The starting design was an antibody Fv set against a restriction endonuclease domain-containing protein from Kosmotoga.

Target sequence: MNLEPNNEKPKIEESLVKGIASALQKAPIRSAERIYLSDLWVITSLPEDLIIEVLSKNIFELPEGVKCVIDDRHRKKRVIYPKDQKNNVENGKHDQSDN

Starting design: VH: QVQLPESGPRLVKPSETLSLTCSVSGESISSGYYLWTWIRQHPGKGLEWIGNINFAGNTHYSPSLKTRLTISIDTSKNQFYLRLNSATAADTAVYYCARITLGGYSSRRDSYGKAVWGQGTTVTVSS VL: DIVMTQSPLSLPVTPGEPASISCRSSQSFSYVFANTYLDWYLQKPGQSPQLLIYLGSNRASGVPDRFSGSGSGTYFTLKISRVEAEDVGVYYCMQLLMPPYTFGQGTKVEIK

Co-folded model of the target and the binder:
């Protein structure tokens, strides 16, 4: 009823994507070629759940030498980007277990 | 219990630097994923966010103040600071420090909803 | 920057009556977020602001259930089902979606 995704893309969405893309290029690279969610929070000051949501719904270039972004909030760390590890040019849903 | 007393000179002369300290007690300033925040309130007016700093020293500033504004943190003293250069009468306000939560490390542990504010300190900028 | 605009700015009330305060954002929160990054504060006379509602609709600890928050997109509402004398003060919304973080102008609730 209200909003249509017409000619007015949300400026907030564009700003969030740009901010997270910039943070990915600045974040420390952790062992096993990973970027931690908590480091993205440190750089952006965006809520971590918001960072995860934006990562899940958009395509980002990871810096050279980085394989994935990890949700490090818990003991069992999980990959949050690329979402399905196969990270093709599409947003294909591809679930796989991490060790 | 966490408390955030503000301290600093209550009278500042025009053109001088307004400097305030927020002393955090009851927890370590580096123990969580908080925004250590300065907010001010002009006489009879609403709340104005000034800026914030996290434990790693990353800052965000109000655009209207950023050219004069520095927020810094000293985790060894459990304090964070406001410096506003070139003060004018328009900077007269009650200044609050606050611990603001944006979610973070333990999203399932209620990190949201735990904002804490200091009692505020009045700073007057006058000849 | 996200501008938050509150309405009304002054709200005289009679105890026992409902009250409603709105907050409108200059940009949409409808990026399909799991959470609404908007808080509500009450500043009682002579006091520091106190958190009432976080993430759009959750009551902070100790806040009576007569307070409720709702909304999405650009329009958000705080409701008080039955105003009590202790509810007087100035209510603020605050967006926490992205820096620079911003408050609404405040809504002064006072007994009529």
């Amino acid at each position: 009823m209200n909003l249509e995704p017409n000619n007015e893309k949300p400026k907030i969405e564009e700003s969030l994507v740009k901010g997270i893309a910039s943070a990915l290029q600045k974040a420390p690279i952790r062992s096993a070629e990973r970027i931690y969610l908590s480091d993205l929070w440190v750089i952006t000051s965006l809520p971590e759940d918001l960072i995860i949501e934006v990562l899940s719904k958009n395509i980002f270039e990871l810096p050279e030498g980085v394989k994935c972004v990890i949700d490090d909030r818990h003991r069992k760390k999980r990959v949050i980007y690329p979402k399905d590890q196969k990270n093709n040019v599409e947003n294909g849903k591809h679930d796989q277990s991490d060790n | 219990q966490v408390q955030l007393p503000e301290s600093g000179p209550r009278l500042v002369k025009p053109s001088e630097t307004l400097s305030l300290t927020c002393s955090v007690s009851g927890e370590s300033i580096s123990s969580g994923y908080y925004l250590w925040t300065w907010i001010r309130q002009h006489p009879g007016k609403g709340l104005e966010w000034i800026g914030n700093i996290n434990f790693a020293g990353n800052t965000h500033y109000s655009p209207s103040l950023k050219t004069r504004l520095t927020i810094s943190i000293d985790t060894s003293k459990n304090q964070f600071y406001l410096r506003l250069n070139s003060a004018t009468a328009a900077d007269t306000a009650v200044y609050y420090c606050a611990r603001i939560t944006l979610g973070g490390y333990s999203s399932r542990r209620d990190s949201y909803g735990k904002a804490v504010w200091g009692q505020g300190t009045t700073v007057t900028v006058s000849s | 920057d996200i501008v938050m605009t509150q309405s009304p700015l002054s709200l005289p009330v009679t105890p026992g009556e409902p009250a409603s305060i709105s907050c409108r954002s200059s940009q949409s929160f409808s990026y399909v977020f799991a959470n609404t990054y908007l808080d509500w504060y009450l500043q009682k006379p002579g006091q520091s602001p106190q958190l009432l509602i976080y993430l759009g609709s959750n009551r902070a600890s100790g806040v009576p259930d007569r307070f409720s928050g709702s909304g999405s997109g650009t329009y958000f509402t705080l409701k008080i089902s039955r105003v009590e004398a202790e509810d007087v003060g100035v209510y603020y919304c605050m967006q926490l979606l992205m820096p620079p973080y911003t408050f609404g102008q405040g809504t002064k609730v006072e007994i009529k």

Numbering runs sequentially along each chain. All structures and binding effects described here are model predictions, and experiments might disagree.

Heavy-chain CDR-H1 and CDR-H2 gathered around the target's helical W41, while CDR-H3 reached its loop residues P47 and R73. Light-chain CDR-L1 and CDR-L3 covered target I12, L16 and L50, and the CDR-L1 backbone hydrogen-bonded to target E53 and K57. Each change was judged against the template, the best design so far.

## Step 1: Light-chain Y31->M

Y31, in CDR-L1, had no lasting contact with the target. The change scored level with the template and was dropped. Methionine found no partner either, which probably explains the indifference.

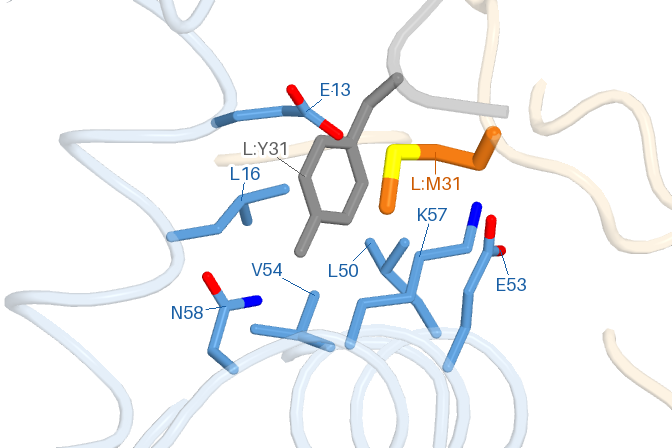
Light-chain Y31->M near target L50, E53 and K57, with the old side chain gray, the new one orange and target residues blue. The close-ups each come from a single predicted structure, whose polar contacts are dashed; some don't hold up in repeat predictions, and the text doesn't count them.

## Step 2: Heavy-chain L102->Q

L102, in CDR-H3, rested against target P47. The predicted effect was positive, and this design became the template. Glutamine kept that contact and added hydrogen bonds to target W41 and the S45 backbone. Its amide apparently satisfied polar groups that leucine could not.

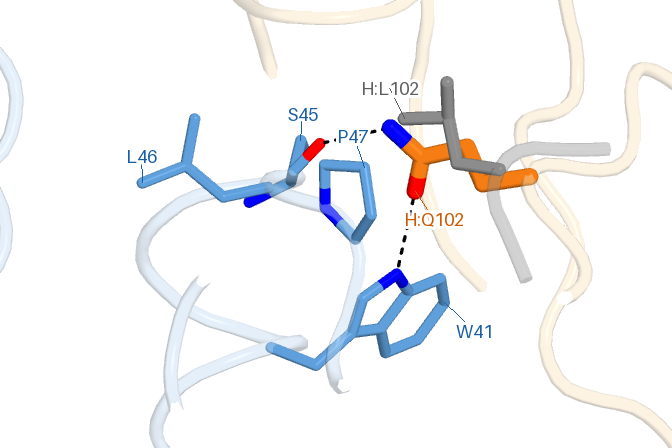
Heavy-chain L102->Q with target W41, S45 and P47.

## Step 3: Heavy-chain R108->D

R108, in CDR-H3, lay against target R73. Reversing its charge had a neutral predicted effect, so the template stood. Aspartate made no steady contact, suggesting that the arginine pairing contributed little.

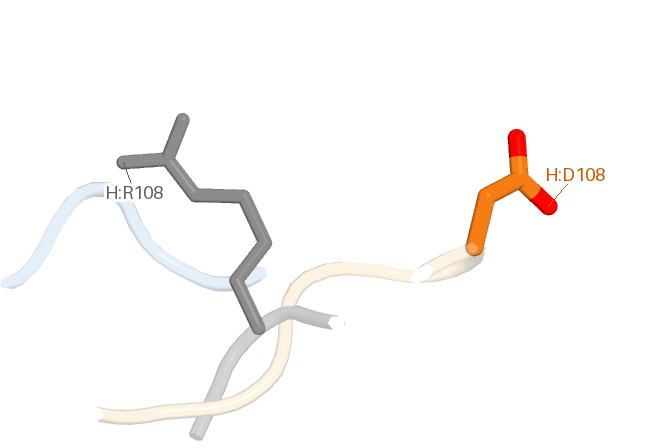
Heavy-chain R108->D, with the old binder overlaid on the new pose and no target residue near enough to draw.

## Step 4: Light-chain L97->Y

L97, in CDR-L3, touched target I12 and L50. The tyrosine variant scored far above the template and replaced it. Y97 contacted only I12, but light-chain F29 now joined it there, and heavy-chain L35 met target W41. The larger ring may have settled the surrounding loops, although the contacts hardly explain so large a gain.

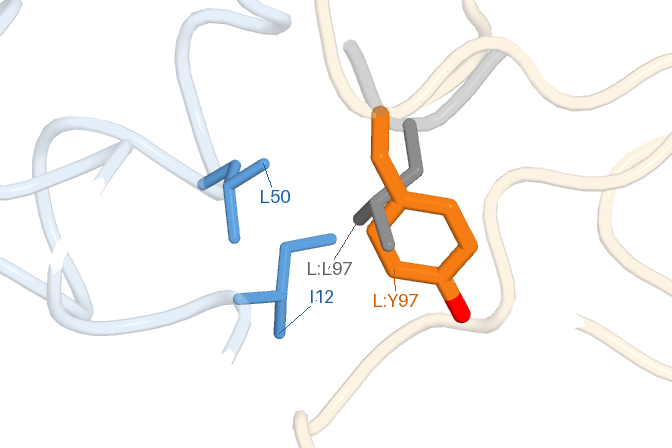
Light-chain L97->Y with target I12 and L50.

## Step 5: Heavy-chain R108->H + light-chain Y37->F

R108 now only grazed target R73. Y37, in CDR-L1, touched target P47 and L50 and hydrogen-bonded to the L50 backbone. The pair was inferior by the score and was discarded. The pose shifted: H108 hydrogen-bonded to the backbone of target D72 and R73, while F37 lay against target D49. Losing the tyrosine hydroxyl is a plausible cause, but neither change was tested alone.

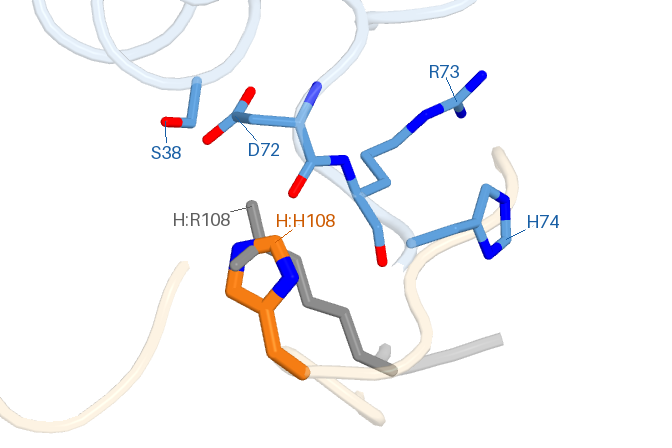
Heavy-chain R108->H with target D72, R73 and H74.

## Step 6: Heavy-chain S107->T

S107, in CDR-H3, brushed target R73 and H74. Threonine was equivalent by the score and was not kept. It hydrogen-bonded to the R73 backbone and touched H74, while heavy-chain R108 formed a salt bridge with target E48. These additions may have been too exposed to matter.

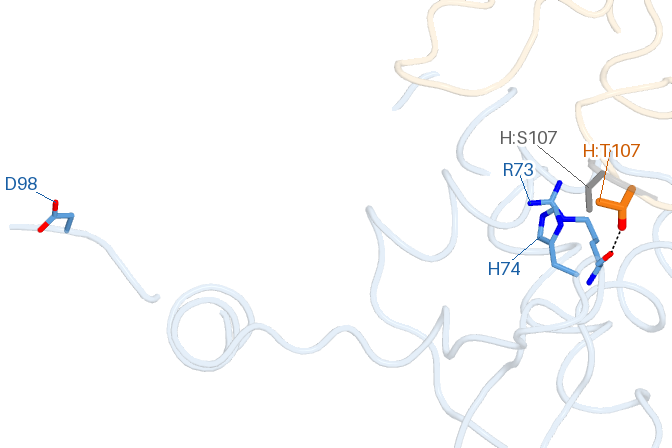
Heavy-chain S107->T with target R73 and H74.

## Step 7: Heavy-chain Q102->L + Y105->G

Q102 hydrogen-bonded to target W41 and S45 and touched P47; Y105, also in CDR-H3, skimmed target R73. Together the changes were predicted to impair binding severely, and both were rejected. Leucine retained only the P47 contact, and glycine remained marginal to R73. The lost hydrogen bonds probably mattered, as step 2 suggested, but glycine may also have loosened the loop.

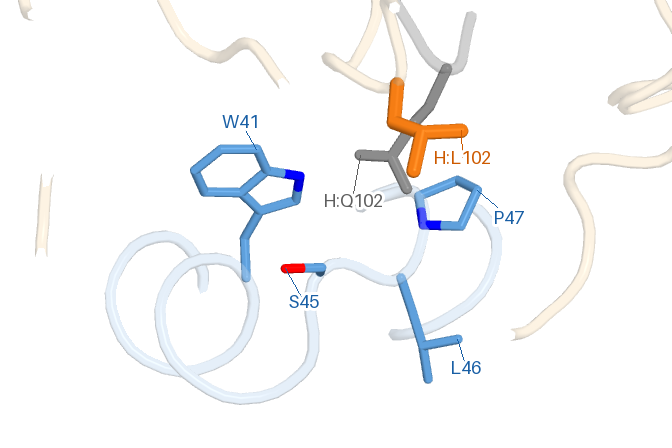
Heavy-chain Q102->L with target W41, S45 and P47.

## Step 8: Light-chain V32->L + Y101->F

V32, in CDR-L1, scarcely reached target E53 and K57. Y101, in CDR-L3, hydrogen-bonded to the target's S45 backbone. The combination was superior by the score and became the template. The longer L32 fitted against target L50 and E53, and F101 kept a nonpolar contact with S45. Light-chain Y31 gained a backbone hydrogen bond to target K57, while Y97 lost touch with target I12. Closer packing may have outweighed the missing hydroxyl, though the credit could not be divided.

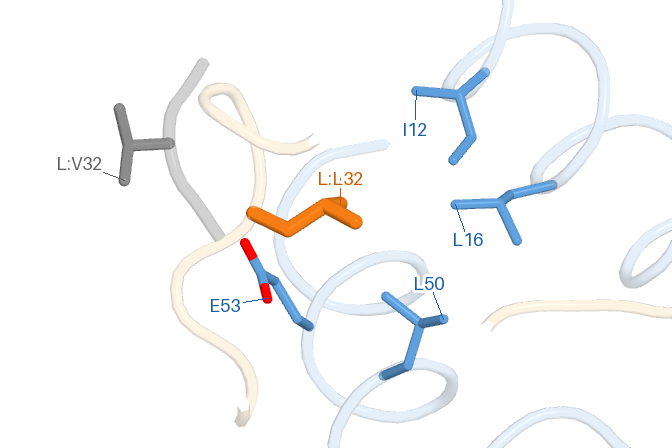
Light-chain V32->L with target L16, L50 and E53.

## Step 9: Light-chain A34->R

A34, in CDR-L1, touched target D49 and L50, and its backbone hydrogen-bonded to E53. Arginine scored alongside the template, which was retained. R34 kept the backbone bond and lay against E53 without forming a salt bridge. Light-chain N35 and Y37 lost their hydrogen bonds to D49, but Y37 gained one to the L50 backbone, perhaps an even trade.

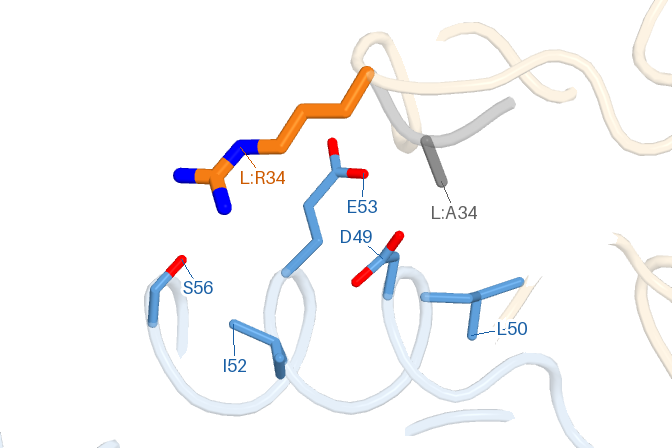
Light-chain A34->R with target D49, L50 and E53.

## Step 10: Light-chain A34->E

The same alanine, beside target D49, L50 and E53, was next replaced by an acid. The predicted effect was neutral, and alanine stayed. E34 preserved the backbone bond despite sitting near the like-charged E53. With either charge tolerated, this position seemed to work mainly through its backbone.

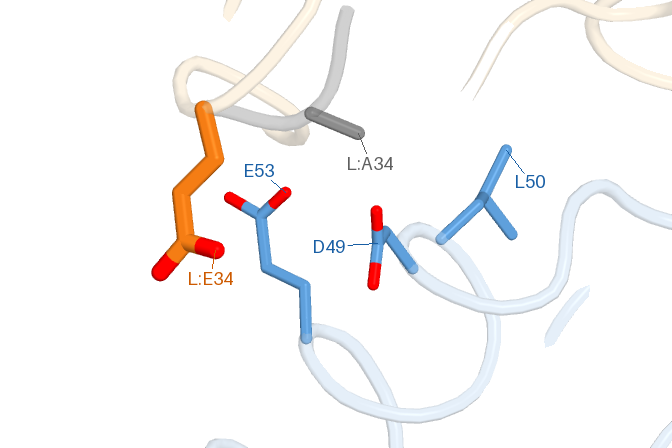
Light-chain A34->E with target D49, L50 and E53.

## Step 11: Heavy-chain N58->V + S111->P

N58, in CDR-H2, leaned on target V42 and I43, whereas S111, in CDR-H3, had no regular partner. The pair scored about the same as the template and was set aside. Valine kept both contacts and proline made none. Light-chain Y31 exchanged target E13 and K57 for L50 and E53, apparently without net effect.

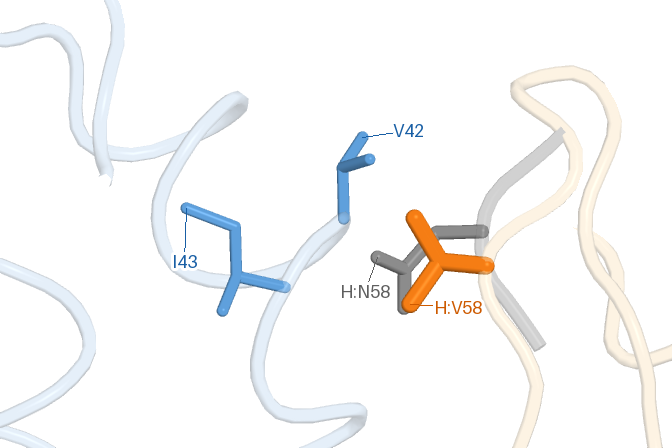
Heavy-chain N58->V with target V42 and I43.

## Step 12: Light-chain L96->V

L96, in CDR-L3, lay at the fringe of target P47. The predicted effect was strongly negative, so leucine remained. Valine was equally marginal to P47, but light-chain F29, Y31 and F101 lost contacts with target I12, K57 and S45, respectively. Leucine may therefore have supported the light-chain loops from behind.

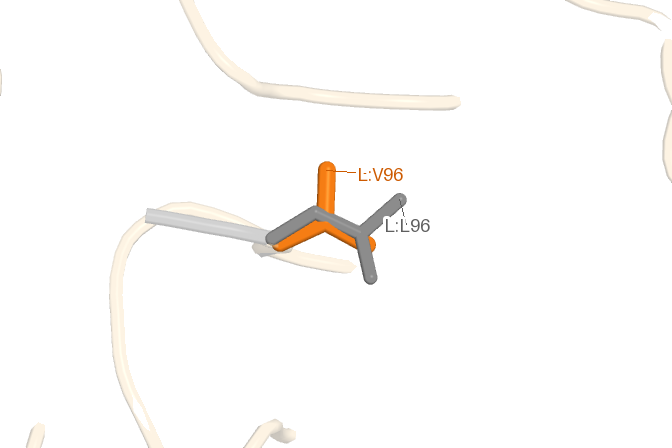
Light-chain L96->V, with no target residue near enough to draw.

## Step 13: Heavy-chain N58->V

N58, against target V42 and I43, was now changed alone. Predicted binding was essentially unaltered, as was the template. Valine covered the same two residues, so a more hydrophobic side chain seemed to offer no advantage.

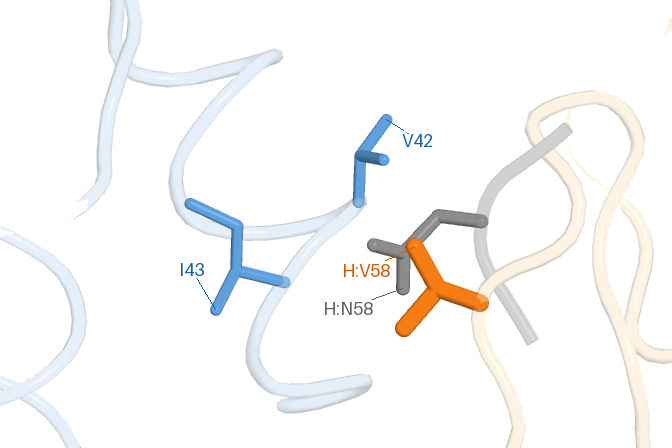
Heavy-chain N58->V with target V42 and I43.

## Step 14: Heavy-chain N52->S

N52, in CDR-H2, made glancing contact with target S45. Serine was comparable by the score and was not adopted. It fell short of the target, and light-chain F101 also lost S45, suggesting that neither contact was essential.

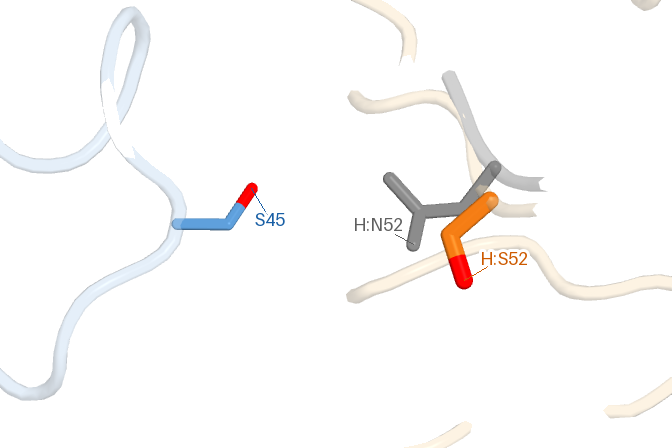
Heavy-chain N52->S with target S45.

## Step 15: Heavy-chain Y105->V

In this template, Y105 rested against target R73. The variant scored on a par with it and was left behind. Valine hardly reached R73, so the ring appeared dispensable, although this did not show that glycine had been harmless in step 7.

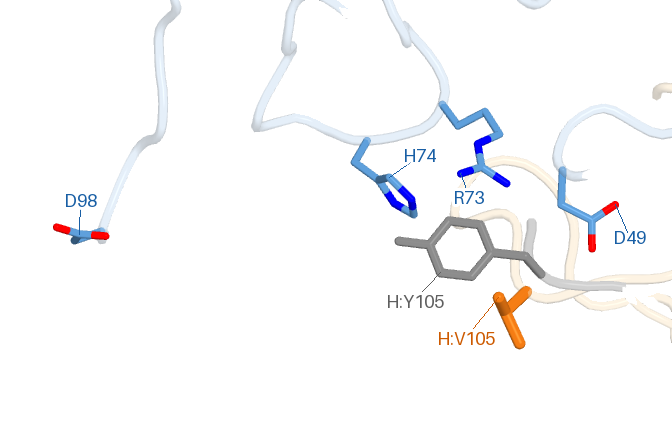
Heavy-chain Y105->V with target R73 and H74.

## Step 16: Heavy-chain L35->G

L35, in CDR-H1, sat against target W41. The glycine variant scored far below the template and was rejected. G35 made no contact, and heavy-chain Q102 traded its original hydrogen bonds for different ones while losing target P47. Leucine probably both covered the tryptophan and held the glutamine in place.

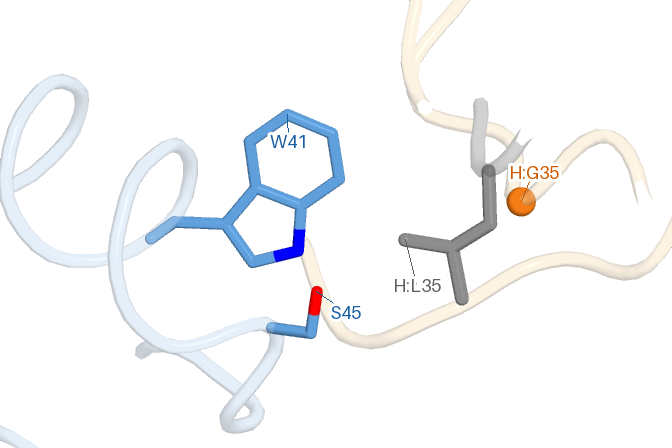
Heavy-chain L35->G with target W41 and S45.

## Step 17: Light-chain L96->Y

L96, at the edge of target P47, was this time enlarged. Tyrosine was predicted to impair binding and was not retained. It came no further into contact with P47, while light-chain Y31 lost target E13 and K57, and L32 lost target L50. Since both smaller and larger replacements disturbed CDR-L1 contacts, leucine's shape probably suited the antibody's own packing.

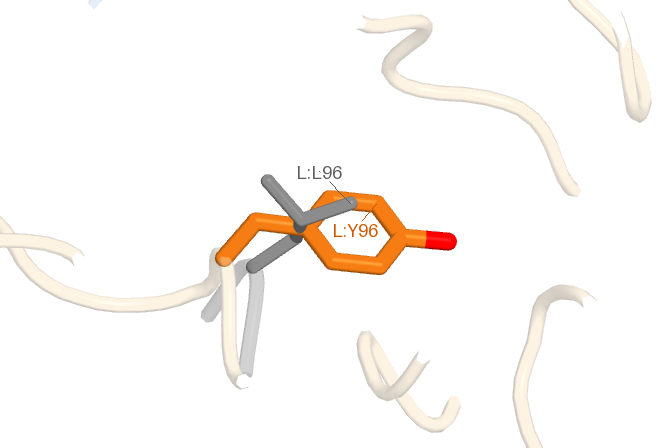
Light-chain L96->Y, with the old binder overlaid on the new pose and no target residue near enough to draw.

## The resulting design

The best design came from step 8 and carried heavy-chain L102->Q with light-chain V32->L + L97->Y + Y101->F. It scored far above the start, and its interface was predicted with confidence.

Final design: VH: QVQLPESGPRLVKPSETLSLTCSVSGESISSGYYLWTWIRQHPGKGLEWIGNINFAGNTHYSPSLKTRLTISIDTSKNQFYLRLNSATAADTAVYYCARITQGGYSSRRDSYGKAVWGQGTTVTVSS VL: DIVMTQSPLSLPVTPGEPASISCRSSQSFSYLFANTYLDWYLQKPGQSPQLLIYLGSNRASGVPDRFSGSGSGTYFTLKISRVEAEDVGVYYCMQLYMPPFTFGQGTKVEIK

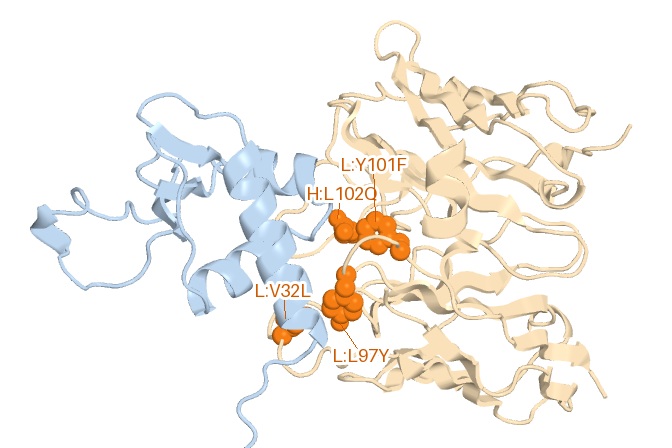
The whole final complex, with the target pale blue, the binder pale orange and side chains differing from the start as orange spheres.

Around target W41, S45 and P47, the predictions favored hydrophobic cover from heavy-chain L35 beside a hydrogen-bonding glutamine at heavy-chain 102. Near target I12 and L50, they favored tyrosine at light-chain 97, supported by leucine at 96. Light-chain L32 and F101 were favored as a pair, while the CDR-L1 backbone bonded to target E53 and K57.

The predictions argued against stripping heavy-chain L35 to glycine, returning heavy-chain 102 to leucine or resizing light-chain L96. More tentatively, they supported keeping the hydroxyl of light-chain Y37. Added charge at light-chain 34 and extra contacts near target R73 brought no predicted benefit.